# A minibinder against polyhydroxyalkanoic acid synthase, mutant by mutant

The starting design is a 77-residue minibinder that lays three strands and a helix against its target, a polyhydroxyalkanoic acid synthase from Alphaproteobacteria (possibly a single domain of it).

Target sequence: MAKPVSITVSHDLGREGAVARLREGIDRIRDRLGLVKMQLVEERWEGDTLHFGVAALGYTVRGRLDVEQALVRVEMMLPWVLAVFAEKLKIGVQKQGQILLEKPRA

Starting design: GYNFEYRIPVARVEKPSGLIYDLDVYYDKKKKILLLAKYQKLGDKASYNPLEFPVEEEDIESIVEELRKAAEEYQNQ

Here is the predicted structure of the unmutated complex.
């Protein structure tokens, strides 16, 4: 049984600014996934939506990321064994998303 | 590499189809890395899929318990 997971990350970059930041940051995200034996296997932008797929534990976890003016929404379906880590995954995605979407400091 | 000193058998699921699904946890105390090892077999086809991530030693017991519960649910589907 697959478990739906929904994550939101706040930002103040505006929609276009957040999309640009996410497009620039994808290679960093790809590298970090590799460190934990995961692989980005789908990256397809459709307007302000990223359709993604991540290979982990022999499953392909598919999801979407929607960029809004002040918010990024991430939705994905976790297979049953990965659903055990749903809370840690939410926390990790939120932290990494905030780092990626943080404005540069003066 | 890692030194996975602890092997913790977590679950074995056997489906009527003949699917065998083994899930084990290994842990490296120095590097604080957990390996989740999934072995799956159906007939003559077998696969091994690892997943590694940082875990504090104090969290291992609760992770293993949650995995055991999830495997029981999966067994009953």

All structures and outcomes here are computed predictions, untested by experiment.

The binder's strands cover target residues K37, M38 and L57 through Y59, and reach W80, V81 and F85. Its helix rests on the target's W80, V84 and F85. Each mutant is built from and compared with the template, meaning the best design so far.

## 1. E52V

Put simply, E52V is predicted to make the binder hold on far less tightly. In the binder's fourth strand, E52 lies against target K37; with valine, no reliable complex emerges. A short, greasy side chain may be a poor neighbour for that lysine.

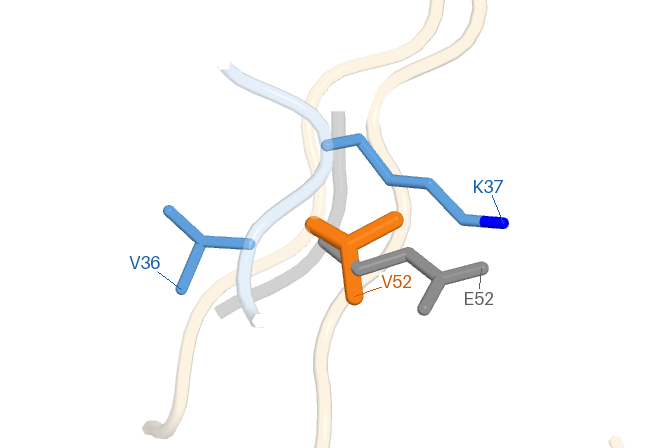
E52V overlaid on the template's pose near target V36 and K37, with the old side chain gray, the new one orange and target residues blue. The close-ups each come from a single predicted structure, whose polar contacts are dashed; only those that persist from model to model count as bonds in the text.

## 2. Y74M

The Y74M mutant's predicted affinity sinks below the template's. Y74, on the binder's helix, leans on target W80, and with methionine the binding mode becomes uncertain. A flexible chain probably matches tryptophan less well than a flat ring does.

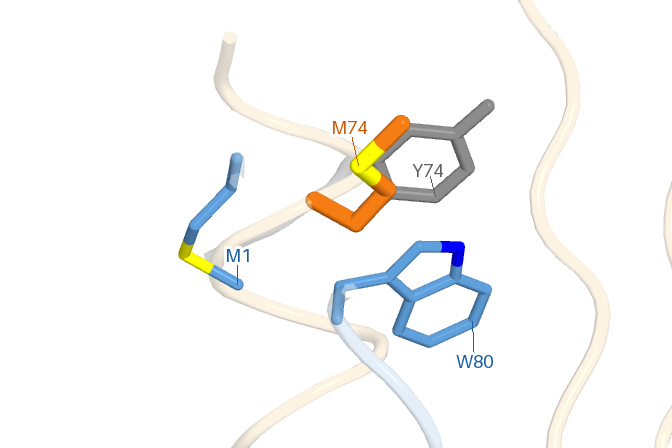
Y74M with target M1 and W80.

## 3. D59E

The binder's helix receives D59E, and the computed outcome is an improvement. Aspartate only grazes target K88, whereas glutamate, one carbon longer, forms a salt bridge with it. That reach plausibly explains the gain, though binder L51 also picks up target L57. This mutant becomes the template.

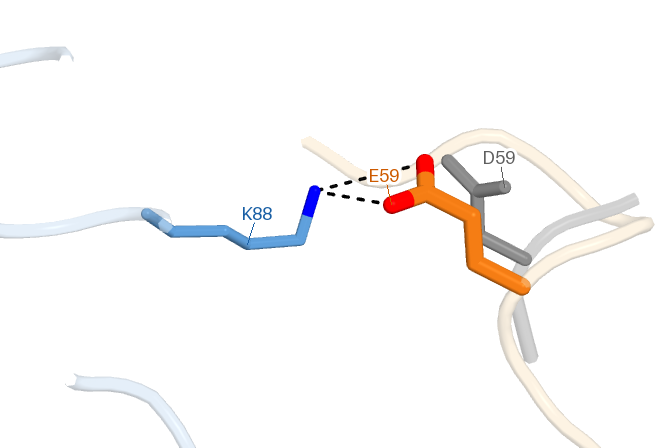
D59E with target K88.

## 4. E52L

Against the template, E52L is predicted to give a far poorer binder. Here E52 touches target K37 and shares a backbone hydrogen bond with target V36. The leucine mutant cannot be placed with confidence, suggesting that valine's problem goes beyond its shortness.

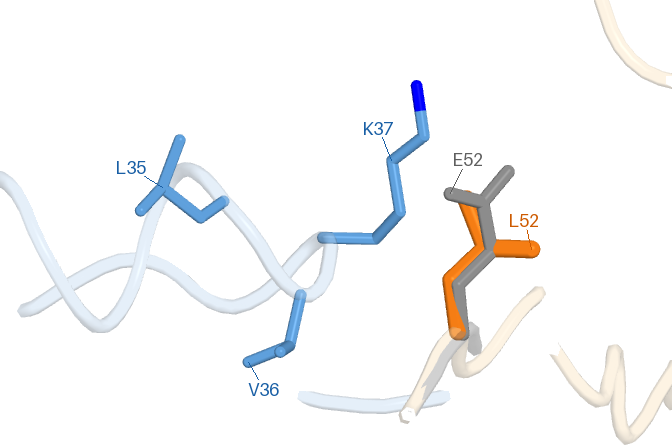
E52L overlaid on the template's pose near target L35, V36 and K37.

## 5. F53L

With F53L, expected affinity goes sharply down. F53, in the binder's fourth strand, meets target F85, and the mutant has no dependable docking. This template may rely on the contact between the two aromatic rings.

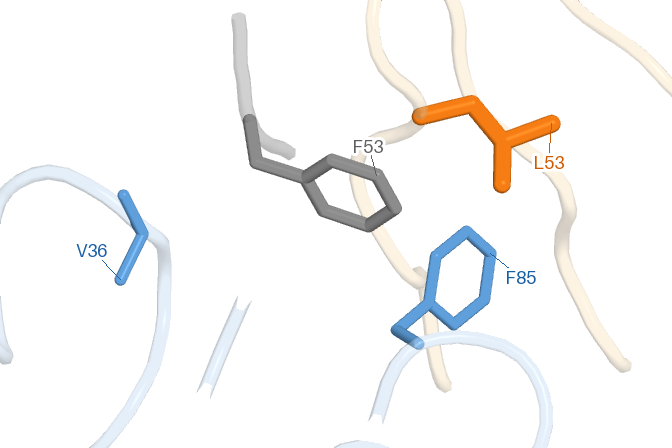
F53L overlaid on the template's pose near target V36 and F85.

## 6. E66Y

The modelled verdict on E66Y is that binding worsens. On the binder's helix, E66 contacts target V84. Tyrosine keeps that contact and adds target A83, while binder I63 also reaches V84. These extra contacts do not explain the decline.

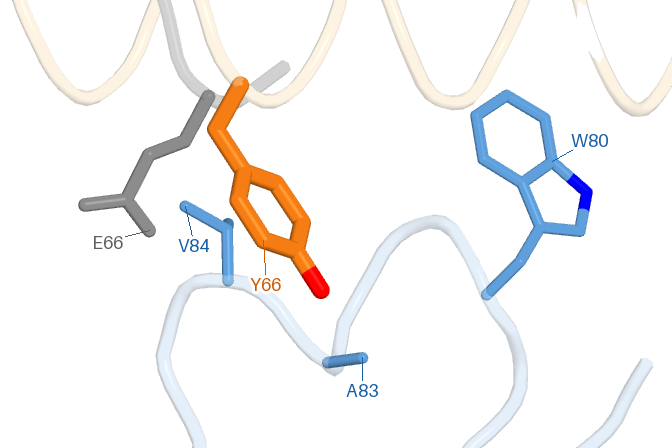
E66Y with target W80, A83 and V84.

## 7. L67Y

In short, L67Y is predicted to loosen the binder's grip greatly. From the binder's helix, L67 nestles against target V84 and F85; tyrosine leaves no trustworthy arrangement. Its larger, polar-tipped ring may fit this hydrophobic patch badly.

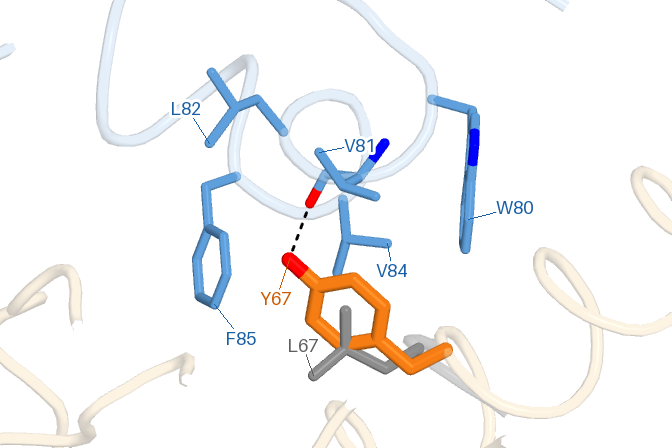
L67Y with target W80, V81, L82, V84 and F85.

## 8. E59W

The E59W mutant's computed affinity falls far below the template's. Tryptophan cannot reproduce the salt bridge from binder E59 to target K88, and the docking becomes doubtful. Lost charge, added bulk or both could be responsible.

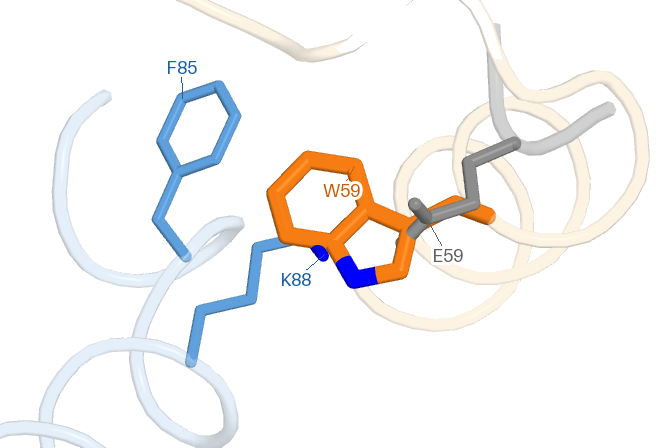
E59W overlaid on the template's pose near target F85 and K88.

## 9. E59R

The mutation is E59R, and the predicted result is a steep decline. Arginine puts a positive charge where glutamate pairs with target K88, and no convincing complex appears. Attraction has probably given way to repulsion.

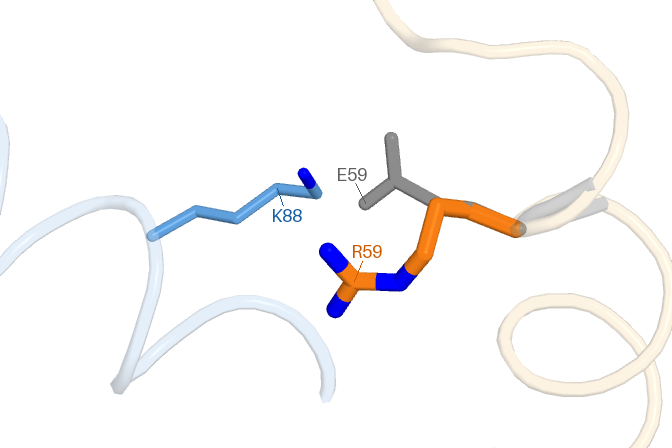
E59R overlaid on the template's pose near target K88.

## 10. N49D

Relative to the template, N49D is expected to leave binding about unchanged. In the binder's fourth strand, N49 rests on target L57 and G58 and hydrogen-bonds to the G58 backbone. Aspartate keeps the packing without the bond, and binder V55 gains contact with target K88. Shape may matter more here than that bond. The template keeps N49.

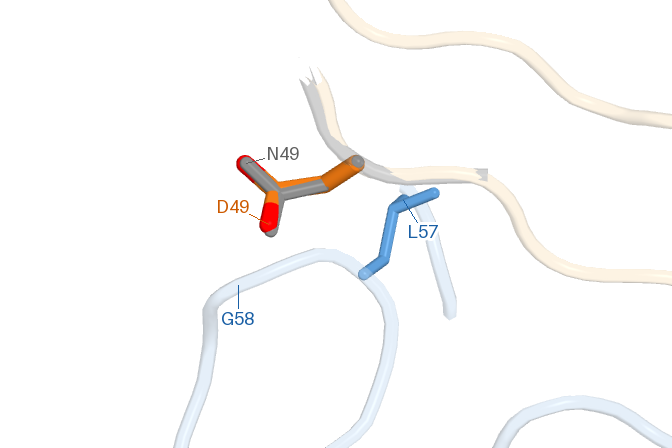
N49D with target L57 and G58.

## 11. Y21I

With Y21I, modelled affinity goes sharply up. Y21, in the binder's second strand, hydrogen-bonds to target Y59 and lies against target W80. Isoleucine only brushes both, and binder L23 loses target V81. The contacts do not account for the gain, although isoleucine's general preference for strands might contribute. The template now carries D59E and Y21I.

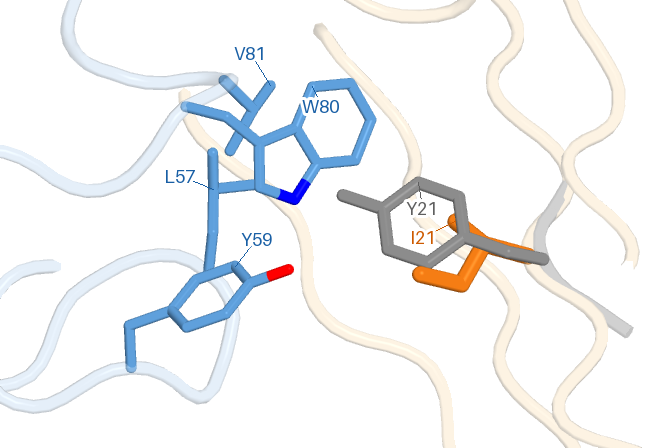
Y21I with target L57, Y59, W80 and V81.

## 12. E52K

For E52K, the computed verdict is that binding holds roughly steady. Like glutamate, lysine lies along target K37, now with like charges close together, and its backbone hydrogen-bonds to that of target V36. Position 52 may need a long polar side chain more than a particular charge, though the valine and leucine results come from earlier templates. E52 stays.

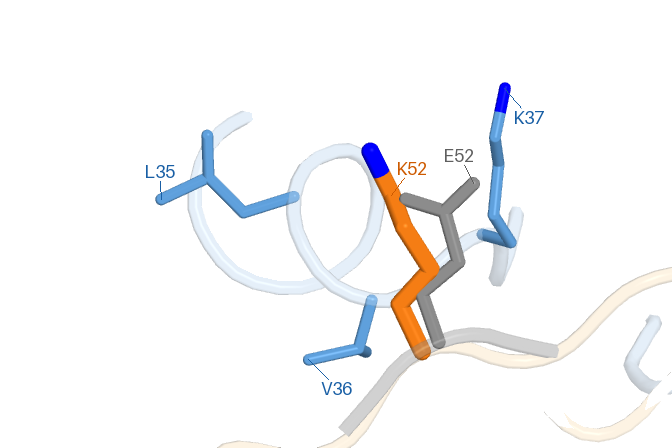
E52K with target L35, V36 and K37.

## 13. N49G

Simply put, N49G is predicted to make the binder stick less tightly. Asparagine covers target L57 and G58, while glycine scarcely reaches L57. Together with the tolerated aspartate, this suggests that the position needs a side chain to fill the space.

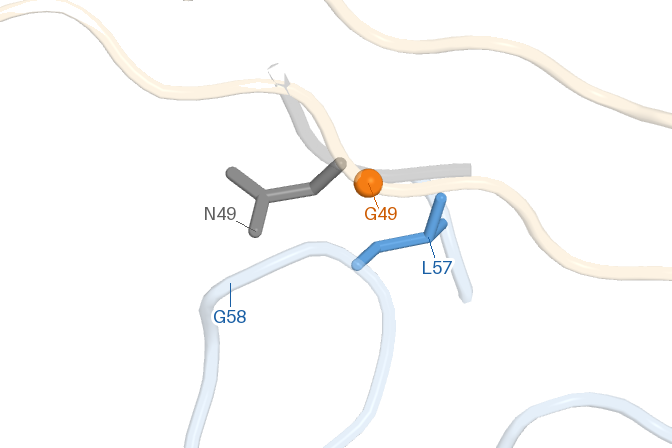
N49G with target L57 and G58.

## 14. K38D

The K38D mutant's expected affinity drops far below the template's. From the binder's third strand, K38 stretches along target L57 and Y59 and hydrogen-bonds to the L57 backbone. Aspartate offers only a hydrogen bond to target Y59.

The surroundings shift too. Binder L36, N49 and L51 lose target L57, G58 and M38, respectively, while binder L23, L34 and Q40 gain target V81, F85 and the L57 backbone. Lysine's length apparently helps seat the sheet.

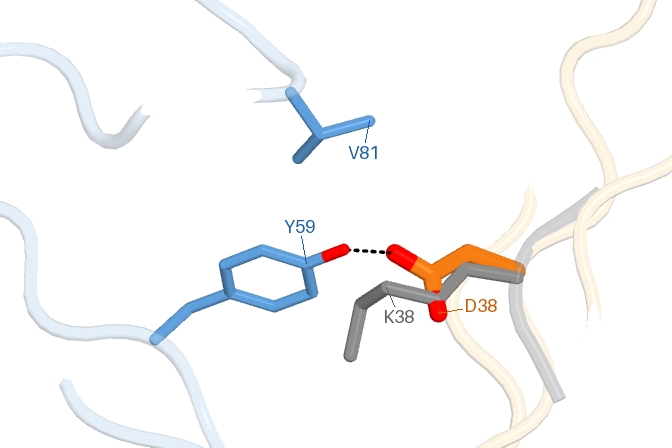
K38D near target Y59 and V81, with the old binder overlaid on the new pose.

## 15. L67Y

L67Y is now made in the template carrying I21, and the predicted outcome is a large decline. Tyrosine retains leucine's contacts with target V84 and F85, and also touches target V81 and hydrogen-bonds to its backbone. However, binder L36 loses target F85, so the ring may disturb neighbouring packing.

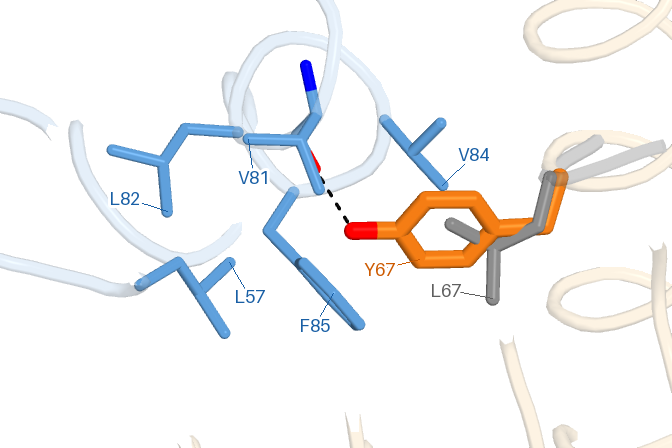
L67Y with target L57, V81, L82, V84 and F85.

## 16. E59M

Compared with the template, E59M is predicted to yield a much poorer binder. Uncharged methionine cannot form glutamate's salt bridge with target K88, and the mutant's placement is unresolved. Since the two side chains are similar in size, charge looks like the deciding feature.

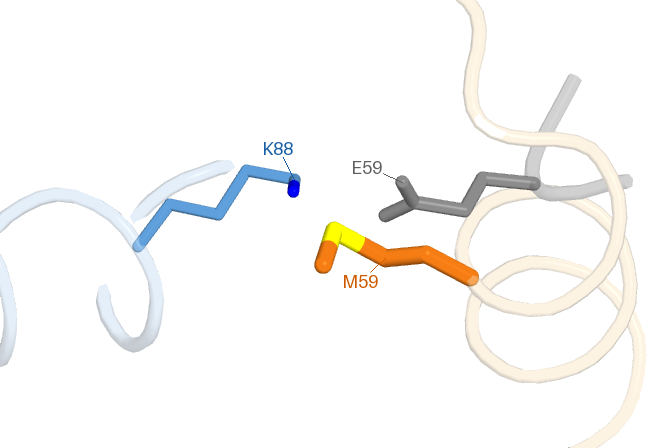
E59M overlaid on the template's pose near target K88.

## 17. F53L

With F53L in the current template, computed affinity goes up. Leucine keeps phenylalanine's contact with target F85 and adds target V36, while binder L51 also reaches F85. The smaller side chain may allow closer packing.

This mutant differs from mutant 5 only by Y21I, so the mutation's predicted effect depends on its background. F53L joins the template.

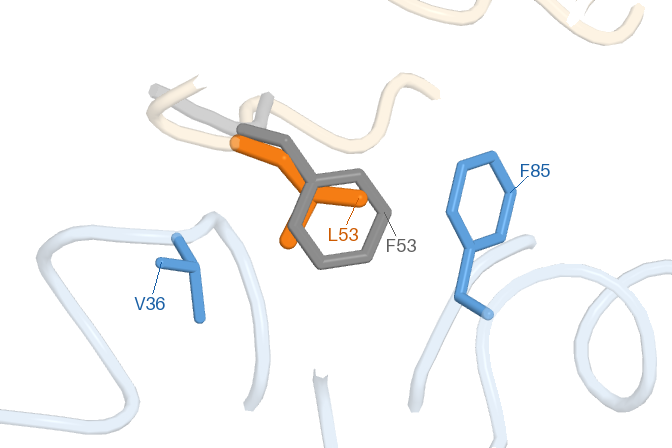
F53L with target V36 and F85.

## 18. Y74I

The predicted verdict on Y74I is much weaker binding. Without the binder's tyrosine against target W80, no well-defined complex results. As with methionine, an aliphatic side chain seems an inadequate substitute for the ring.

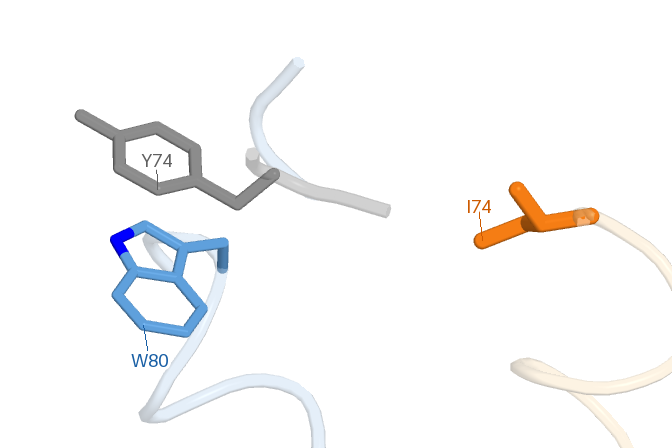
Y74I overlaid on the template's pose near target W80.

## 19. L67M

In brief, L67M is expected to weaken the binder's hold. In this template L67 touches target V84. Methionine reaches target F85 as well, but binder L53 loses target V36. The longer chain may gain its contact at a neighbour's expense, and L67 stays.

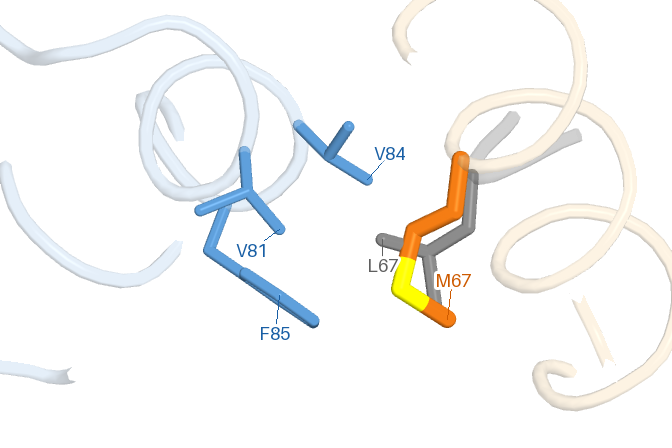
L67M with target V81, V84 and F85.

## The final design

The best of the series is mutant 17, which carries Y21I, F53L and D59E. It is predicted to bind far better than the starting design, with a confidently modelled interface.

Final sequence: GYNFEYRIPVARVEKPSGLIIDLDVYYDKKKKILLLAKYQKLGDKASYNPLELPVEEEEIESIVEELRKAAEEYQNQ

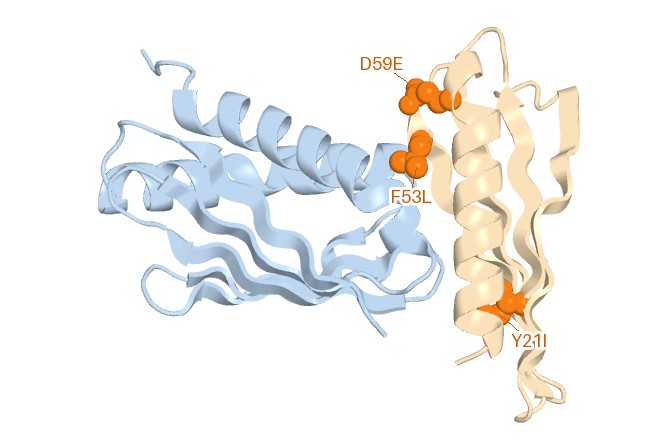
The whole final complex, with the target pale blue, the binder pale orange and the side chains that differ from the start as orange spheres.

## What this target wants

The predictions favor hydrophobic cover over target W80, V84 and F85. Binder I21, L23, A70, A71 and Y74 surround W80, with isoleucine preferred to tyrosine at 21 and the aromatic ring preferred at 74. Binder L36, L51, L53 and I63 gather on F85, and L67 meets V84. Leucine is the best residue tried at 67, but at 53 it wins only with I21 present.

Around this patch, they favor glutamate at binder position 59 to reach target K88, and lysine at binder position 38 to span target L57 and Y59. Asparagine or aspartate suits binder position 49, and a long polar residue suits 52.

They argue against shortening or removing the acid at binder position 59, placing aspartate at 38 or glycine at 49, using aliphatic residues at 52 or 74, and putting tyrosine at 66 or 67. Extra contacts alone are a poor guide to predicted affinity, so judge each mutation in the template that will carry it.